Designing a nanobody against a conserved plasmid protein from Treponema primitia

This site mixes greasy side chains with charged ones on a surface made mostly of helices and strands. A binder has to cover the hydrocarbon without stripping water from charges that it cannot pair. The target is a conserved plasmid protein from Treponema primitia, or possibly one domain of it.

Target sequence: MGYEIRFLDSALEDVDSIIVYLSQFYPSTPQKFLDALERCTVNLKNNPVMYALYPDNPAFRRVVLSDYLVFYKVDEEKSLVEIYRILHGSRNLSQNIPEQGSQ

Starting nanobody sequence: QVQLQESGGGLVQAGGSLRLSCAASGGSGHLKLMAWFRQAPGKAREFAAGIDLDDGTTDYEDSVKGRFTISRDNAKNTMYLQMNSLKPEDTAVYYCAAGRIIGGDTIDGPGEYHYWGKGTQVTVSS

Predicted starting complex, target first:
């Protein structure tokens, strides 16, 4: 069963911010992050429910990706995985994750 | 965010040539793909030519192979499309696109392209 991956604008903004941050360190670090993210999305195309529901807001599922958390939803009707946010695991997640039932 | 600006479009007679340019600015870098898509009147937007920025691999839609050549100038973050032997059916709005292959798709897959220009019109008269 093949799903398509769609990054929402908020997730693309997260990727850009992460790349800017990681570029301040070792030159290979941003590319390692991008490679890991691609492996994650390939896994999600093959098994979109592979990762657990996020307990604090079960509208989302959560992938641990090194120091980052990838938050996504599965739209079974459209066979679509929507990537909503990619956040550093040390952040206050309650302030950065969309509220349940909000838009 | 990455911003893309196309130029070089215009009116040309069949058999002629045009060179499109796409300048990339802003953003965080680490783009892996750049491509040209085109949309003819009343049709869906379709892949025309693309390039993998890391290894230089190119891909072309069959109807443009041998006539179009995609290239880039990394020093200026500019991509080019050399279009030779133009035909009336090449008439379209040409869009520059860029992406990072973070969705696990291929160079001709529109889902890998996250940043898009506003397009430039190419008109080929008979």
């Amino acid at each position: 069963m093949g799903y398509e991956i769609r990054f929402l604008d908020s997730a693309l903004e997260d990727v850009d911010s992460i790349i800017v941050y990681l570029s301040q360190f070792y030159p290979s670090t941003p590319q390692k992050f991008l490679d890991a993210l691609e492996r994650c999305t390939v896994n999600l195309k093959n098994n979109p429910v592979m990762y657990a529901l996020y307990p604090d807001n079960p509208a989302f599922r959560r992938v641990v990706l090194s120091d980052y958390l990838v938050f996504y939803k599965v739209d079974e009707e459209k066979s679509l995985v929507e990537i909503y946010r990619i956040l550093h695991g040390s952040r206050n997640l309650s302030q950065n994750i969309p509220e349940q039932g909000s838009q | 965010q990455v911003q893309l600006q196309e130029s070089g479009g215009g009116l040309v007679q069949a058999g002629g040539s045009l060179r499109l340019s796409c300048a990339a600015s802003g953003g965080s870098g680490h783009l892996k793909l750049m491509a040209w898509f085109r949309q003819a009147p009343g049709k869906a937007r379709e892949f025309a030519a693309g390039i993998d920025l890391d290894d230089g691999t190119t891909d072309y839609e069959d109807s443009v192979k041998g006539r179009f050549t995609i290239s880039r100038d990394n020093a200026k973050n500019t991509m080019y499309l050399q279009m030779n032997s133009l035909k009336p059916e090449d008439t379209a709005v040409y869009y520059c696109a860029a992406g990072r292959i973070i969705g696990g798709d291929t160079i001709d897959g529109p889902g890998e392209y996250h940043y898009w220009g506003k397009g430039t019109q190419v008109t080929v008269s008979s």

All structures and binding effects here are model predictions, and experiments might show otherwise. Residues are numbered sequentially along each chain, without an antibody numbering scheme. Each trial mutates the parent sequence, meaning the best design so far. At first this is the starting nanobody, which cannot be placed reliably on the target.

1. Is H30E+I101Y predicted to improve on the parent sequence for binding? No, it is a step backward. The mutations put an acid in the binder's CDR1 loop and an aromatic ring in its CDR3 loop. Neither design has a trustworthy position on the target, so there are no contacts to explain the decline.

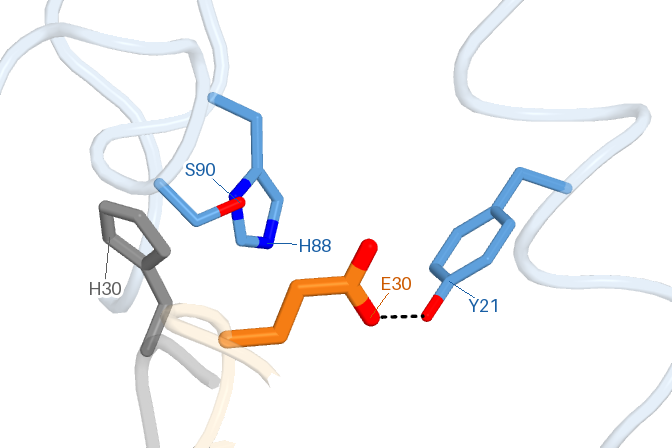
H30E near target Y21, H88 and S90, with the old binder laid onto the new pose; in close-ups the old side chain is gray, the new one orange and target residues blue. These views use one predicted model apiece and draw its polar contacts as dashes; the description keeps to bonds found in a majority of the models.

2. Is H30Y+H114N an upgrade for predicted binding? Yes, and a defined binding pose emerges. Binder Y30 lies against target I19, P30 and L34 and hydrogen-bonds to the backbone of P27. Tyrosine suits such a spot, offering a ring for the hydrocarbon and a hydroxyl for the backbone. In CDR3, N114 meets target L12. Either mutation could be responsible, and both enter the parent sequence.

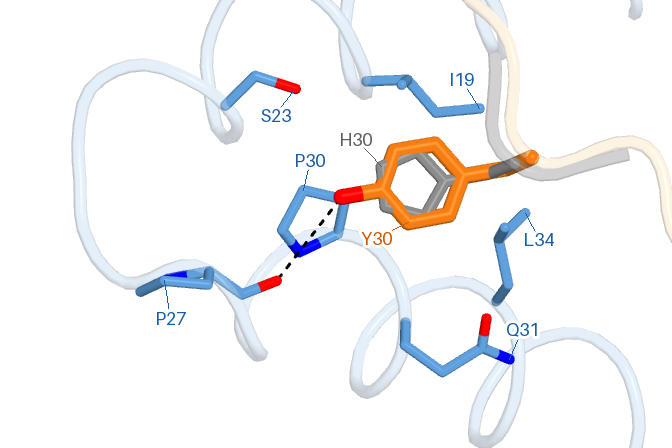
H30Y with target I19, P27, P30 and L34.

3. Does N114T show enhanced affinity in the model? No, it is greatly diminished. Binder N114 rests against target L12, but with threonine the whole pose becomes uncertain. Threonine branches next to the backbone and lacks the amide, so shape or polarity may matter, though the L12 contact alone does not explain so large a loss.

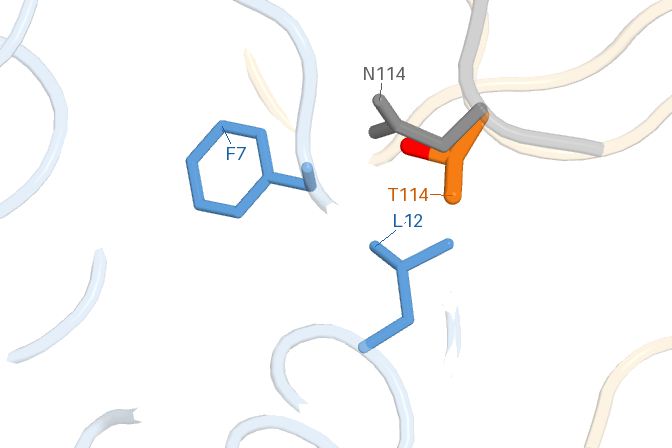
N114T near target F7 and L12, with the variant laid onto the earlier design's pose.

4. Could S28E+I101L cost the binder some of its predicted grip? Yes, the grip loosens sharply, and no dependable pose remains. In the parent sequence, CDR1's S28 hydrogen-bonds to target D16 and touches I19, while I101 only grazes target E38. A glutamate beside D16 could be repelled, but the leucine may share the blame.

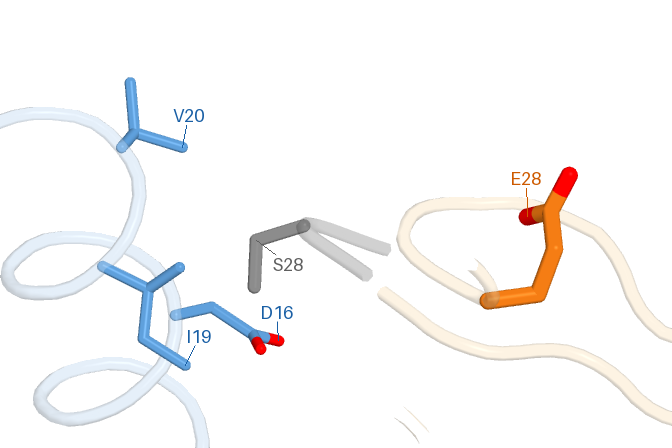
S28E near target D16, I19 and V20, with the variant laid onto the earlier design's pose.

5. Put plainly, does S28H help or harm predicted binding? Neither, really. Histidine gives up the serine's contacts with target D16 and I19 and leans on V20. Elsewhere, binder K32 gains a salt bridge to target E38 and binder I101 reaches F7 and V15, while binder I102 leaves F7, L34 and L37. These exchanges seem to cancel, and the parent sequence keeps S28.

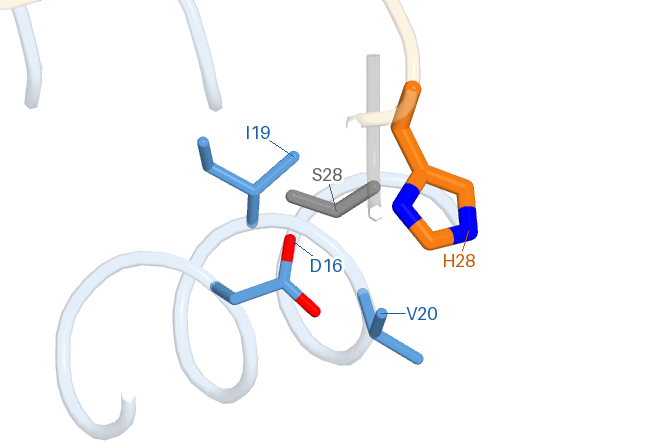
S28H with target D16, I19 and V20.

6. So if I introduce G103L, does predicted binding go down? No, it goes up. The CDR3 glycine only skims target I5, F7, T41 and K45, whereas leucine settles against T41 and its backbone hydrogen-bonds to K45. Binder I101 also gains target F7, L34 and L37. That added burial may outweigh what is lost: binder S28 leaves D16 and I19, and I102 leaves F7. G103L joins the parent sequence.

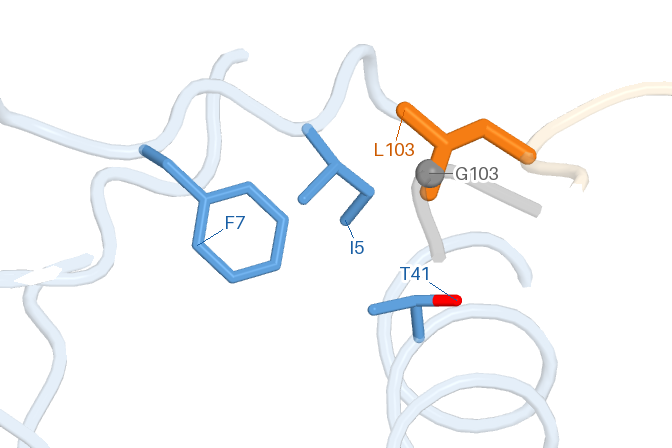
G103L with target I5, F7 and T41.

7. Is R100N+I102V an improvement in predicted binding? No, it is a long step backward, and the binder's placement becomes unreliable. In the parent's CDR3, R100 forms a salt bridge with target D16 and lies along L34. I102 touches target E38 and hydrogen-bonds to it through the backbone. Both replacements are shorter and asparagine has no charge, so lost reach or lost charge pairing could be the cause.

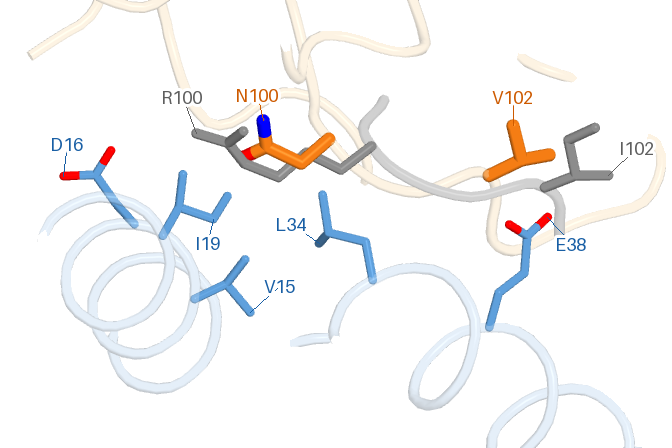
R100N+I102V with target D16, L34 and E38.

8. Is Y30P an upgrade for binding in the model? No, it is a severe downgrade that leaves no credible pose. Proline has neither the broad ring that covers target I19, P30 and L34 nor a hydroxyl to offer the P27 backbone. It also restricts the loop's shape, which may add to the damage.

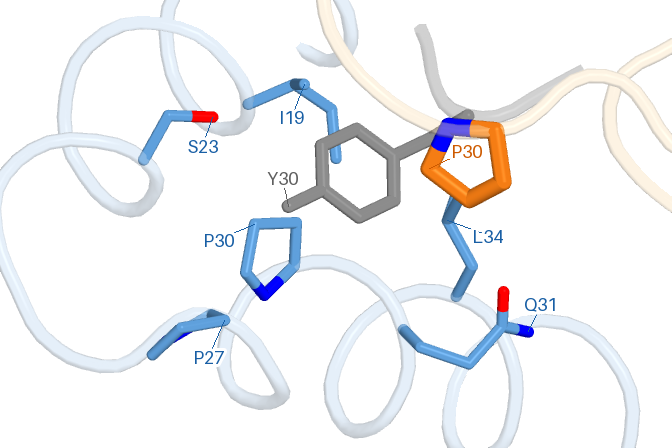
Y30P with target I19, P27, P30 and L34.

9. Does R100Y show enhanced predicted affinity over the parent sequence? No, it is diminished. Tyrosine keeps the contact with target L34 and adds V15 and I19, but the salt bridge to D16 becomes a hydrogen bond. The extra hydrophobic contact apparently cannot replace what arginine offers this acid.

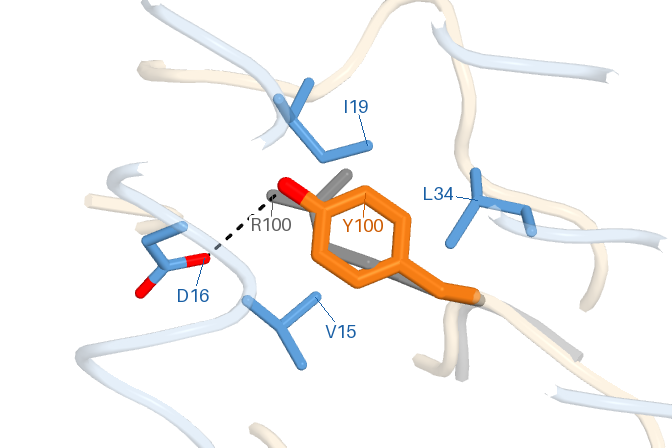
R100Y with target V15, D16, I19 and L34.

10. Could R100K+I102L cost the binder some grip in the model? Yes, a great deal. Lysine preserves the salt bridge to target D16 and the contact with L34. Leucine keeps the backbone hydrogen bond to target E38 but no longer nestles against it. These modest differences do not fully explain the drop, but keeping a positive charge at position 100 is not enough to protect this pair.

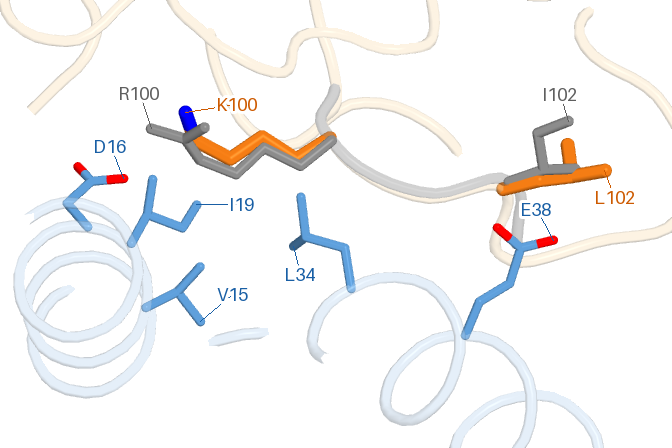
R100K+I102L with target D16, L34 and E38.

11. In plain terms, is G104E+G111R predicted to help or harm binding? It helps. Of these CDR3 glycines, G104 only brushes target K45 and G111 has no lasting contact. Now binder E104 forms a salt bridge with K45, while binder R111 lies against target E4 and forms a salt bridge with it. Each new charge meets its opposite, a likely source of the gain, though their shares are unknown. The parent sequence takes both.

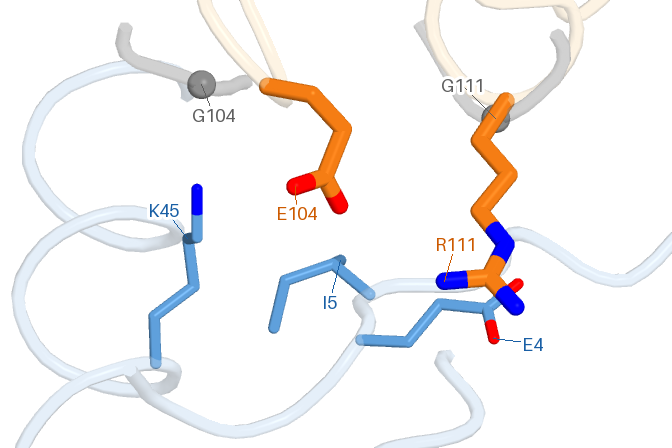
G104E+G111R with target E4, I5 and K45.

12. If I introduce Y30T+R111H, does predicted binding go down? Yes, it drops steeply, and the pose is no longer reliable. In the current parent sequence, Y30 hydrogen-bonds to the target's P27 backbone and rests on P30 and Q31, while R111 pairs with target E4. Threonine is much shorter than tyrosine and histidine is mostly uncharged at neutral pH, so either attachment may fail.

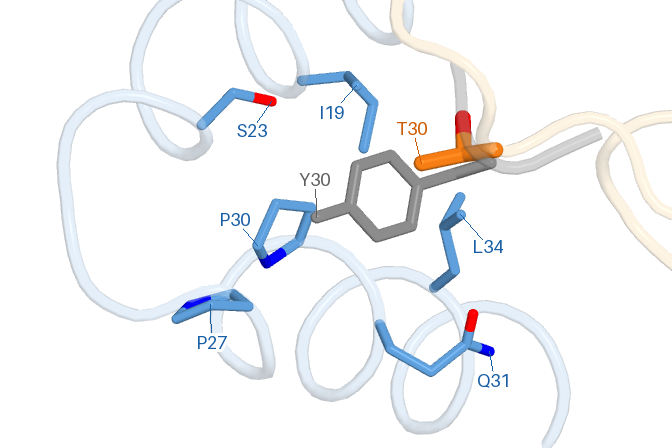
Y30T with target P27, P30 and Q31.

13. Is R100Y+T106A expected to bind better than the parent sequence? No, it is a large step backward. Binder R100, which now touches target I19 as well as L34, again trades its D16 salt bridge for a hydrogen bond and gains V15. Binder I102 loses its close fit against target E38. Position 106 in CDR3 makes no stable target contact with either side chain, so any effect there is probably indirect.

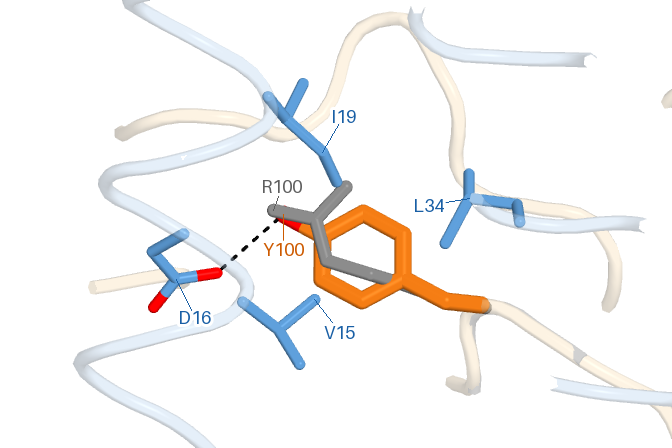
R100Y with target V15, D16, I19 and L34.

14. Is R100Y+I102P a predicted upgrade for binding? No, it is a major downgrade, with no clear placement on the target. Tyrosine removes the charge that pairs with target D16. Proline removes the backbone NH at binder position 102, a likely donor to target E38, and the two losses may compound.

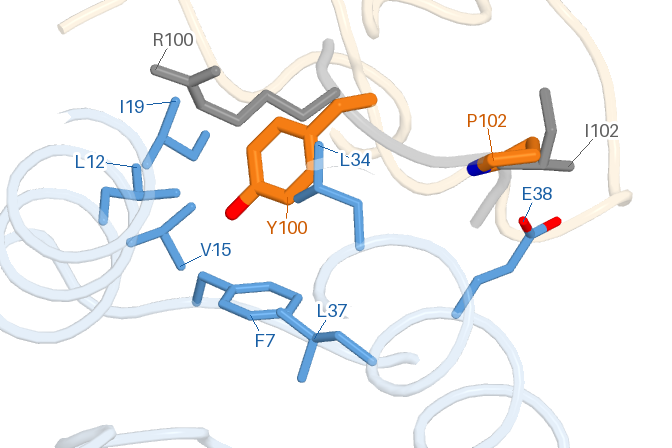
R100Y+I102P with target F7, V15, I19, L34 and E38.

15. Does I102P+P110E enhance the computed affinity? No, it is much diminished. Binder P102 still touches target E38, but the backbone hydrogen bond is gone, as proline's chemistry would suggest. Binder I101 loses target L34, while L103 gains I5. Position 110 in CDR3 has no persistent target contact before or after, though replacing its proline could loosen the loop. The missing hydrogen bond is a plausible cause, but is not tested alone.

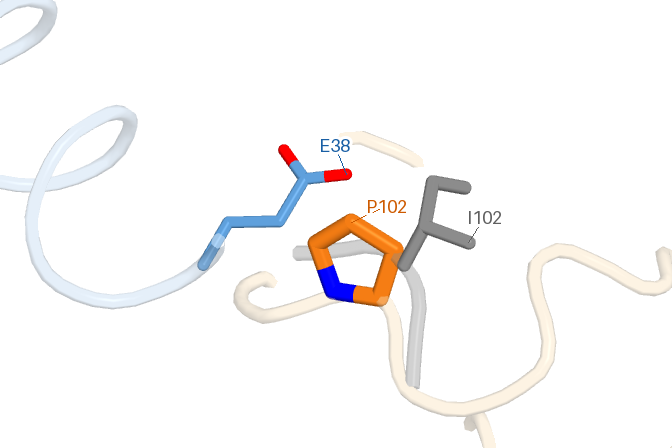
I102P with target E38.

16. Could R100S+Y115M weaken the binder's modelled grip? Yes, it loosens drastically, leaving the pose in doubt. In the parent's CDR3, Y115 lies against target L12 and D16 and hydrogen-bonds to D16, the same acid that R100 pairs with. Serine is short and neutral, and methionine has no hydroxyl, so D16 probably loses both of these partners.

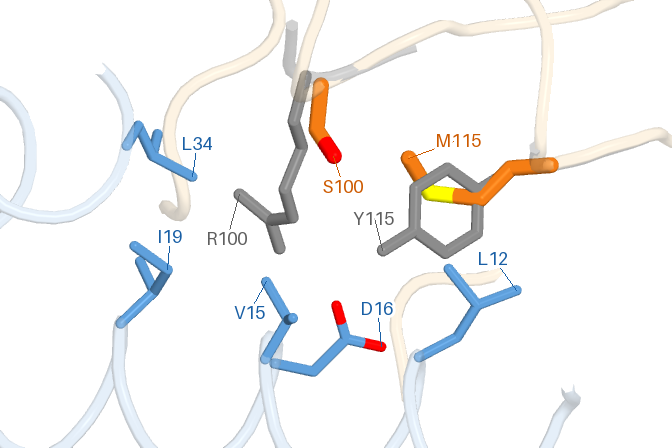
R100S+Y115M near target L12, D16, I19 and L34, with the variant laid onto the earlier design's pose.

17. Simply put, does R100Y+G109S help or harm predicted binding? It harms it. Binder Y100 once more covers target V15, I19 and L34 and offers D16 a hydrogen bond in place of a salt bridge. Position 109 in CDR3 makes no regular target contact as glycine or serine. The decline resembles that of R100Y alone, so losing arginine may account for it.

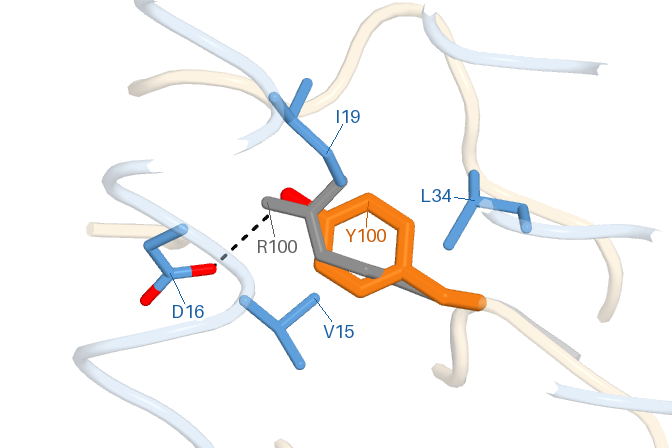
R100Y with target V15, D16, I19 and L34.

18. And if I introduce I101M+N114L, does predicted binding go down? Yes, it falls a long way. Binder I101 sits among target F7, L34, L37 and E38, and methionine keeps all of these but L34. Binder L114 retains target L12 and adds F7, while binder I102 loses its snug contact with E38. The flexible methionine may fill the patch less well than branched isoleucine, or the loop may need asparagine at 114.

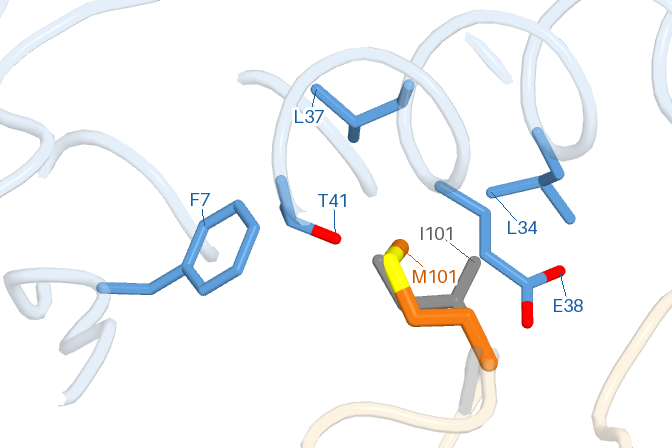
I101M with target F7, L34, L37 and E38.

The best design comes from trial 11 and carries H30Y+G103L+G104E+G111R+H114N. Its predicted binding is far better than that of the starting nanobody, and its modelled interface is moderately confident.

Final nanobody sequence: QVQLQESGGGLVQAGGSLRLSCAASGGSGYLKLMAWFRQAPGKAREFAAGIDLDDGTTDYEDSVKGRFTISRDNAKNTMYLQMNSLKPEDTAVYYCAAGRIILEDTIDGPREYNYWGKGTQVTVSS

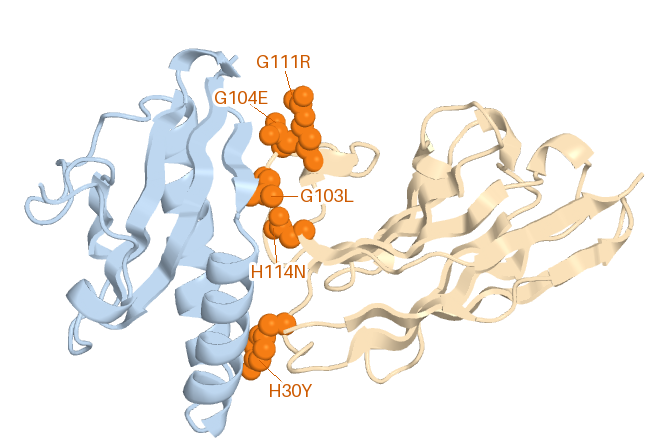
The whole final complex, with the target pale blue, the binder pale orange and side chains that differ from the start as orange spheres.

What, then, does this target want from a binder? The predictions favor a CDR3 that covers the hydrophobic patch and pairs the charges around it. Binder I101 supplies branched hydrocarbon for target F7, L34 and L37, I102 offers its side chain and backbone to E38, and L103 fits against T41. Binder R100 and Y115 engage target D16, an acid at 104 meets K45, and arginine at 111 meets E4. Asparagine is favored at 114, beside target L12. In CDR1, tyrosine at 30 supplies a ring for target P30 and a hydrogen bond to the P27 backbone, while framework Q1 and V2 add contacts with target E13 and D16.

The predictions argue against Y30P, N114T and R100Y, each of which loses ground alone. From paired mutations, they also caution against other replacements of R100, proline at 102, and even conservative swaps at 101 and 102.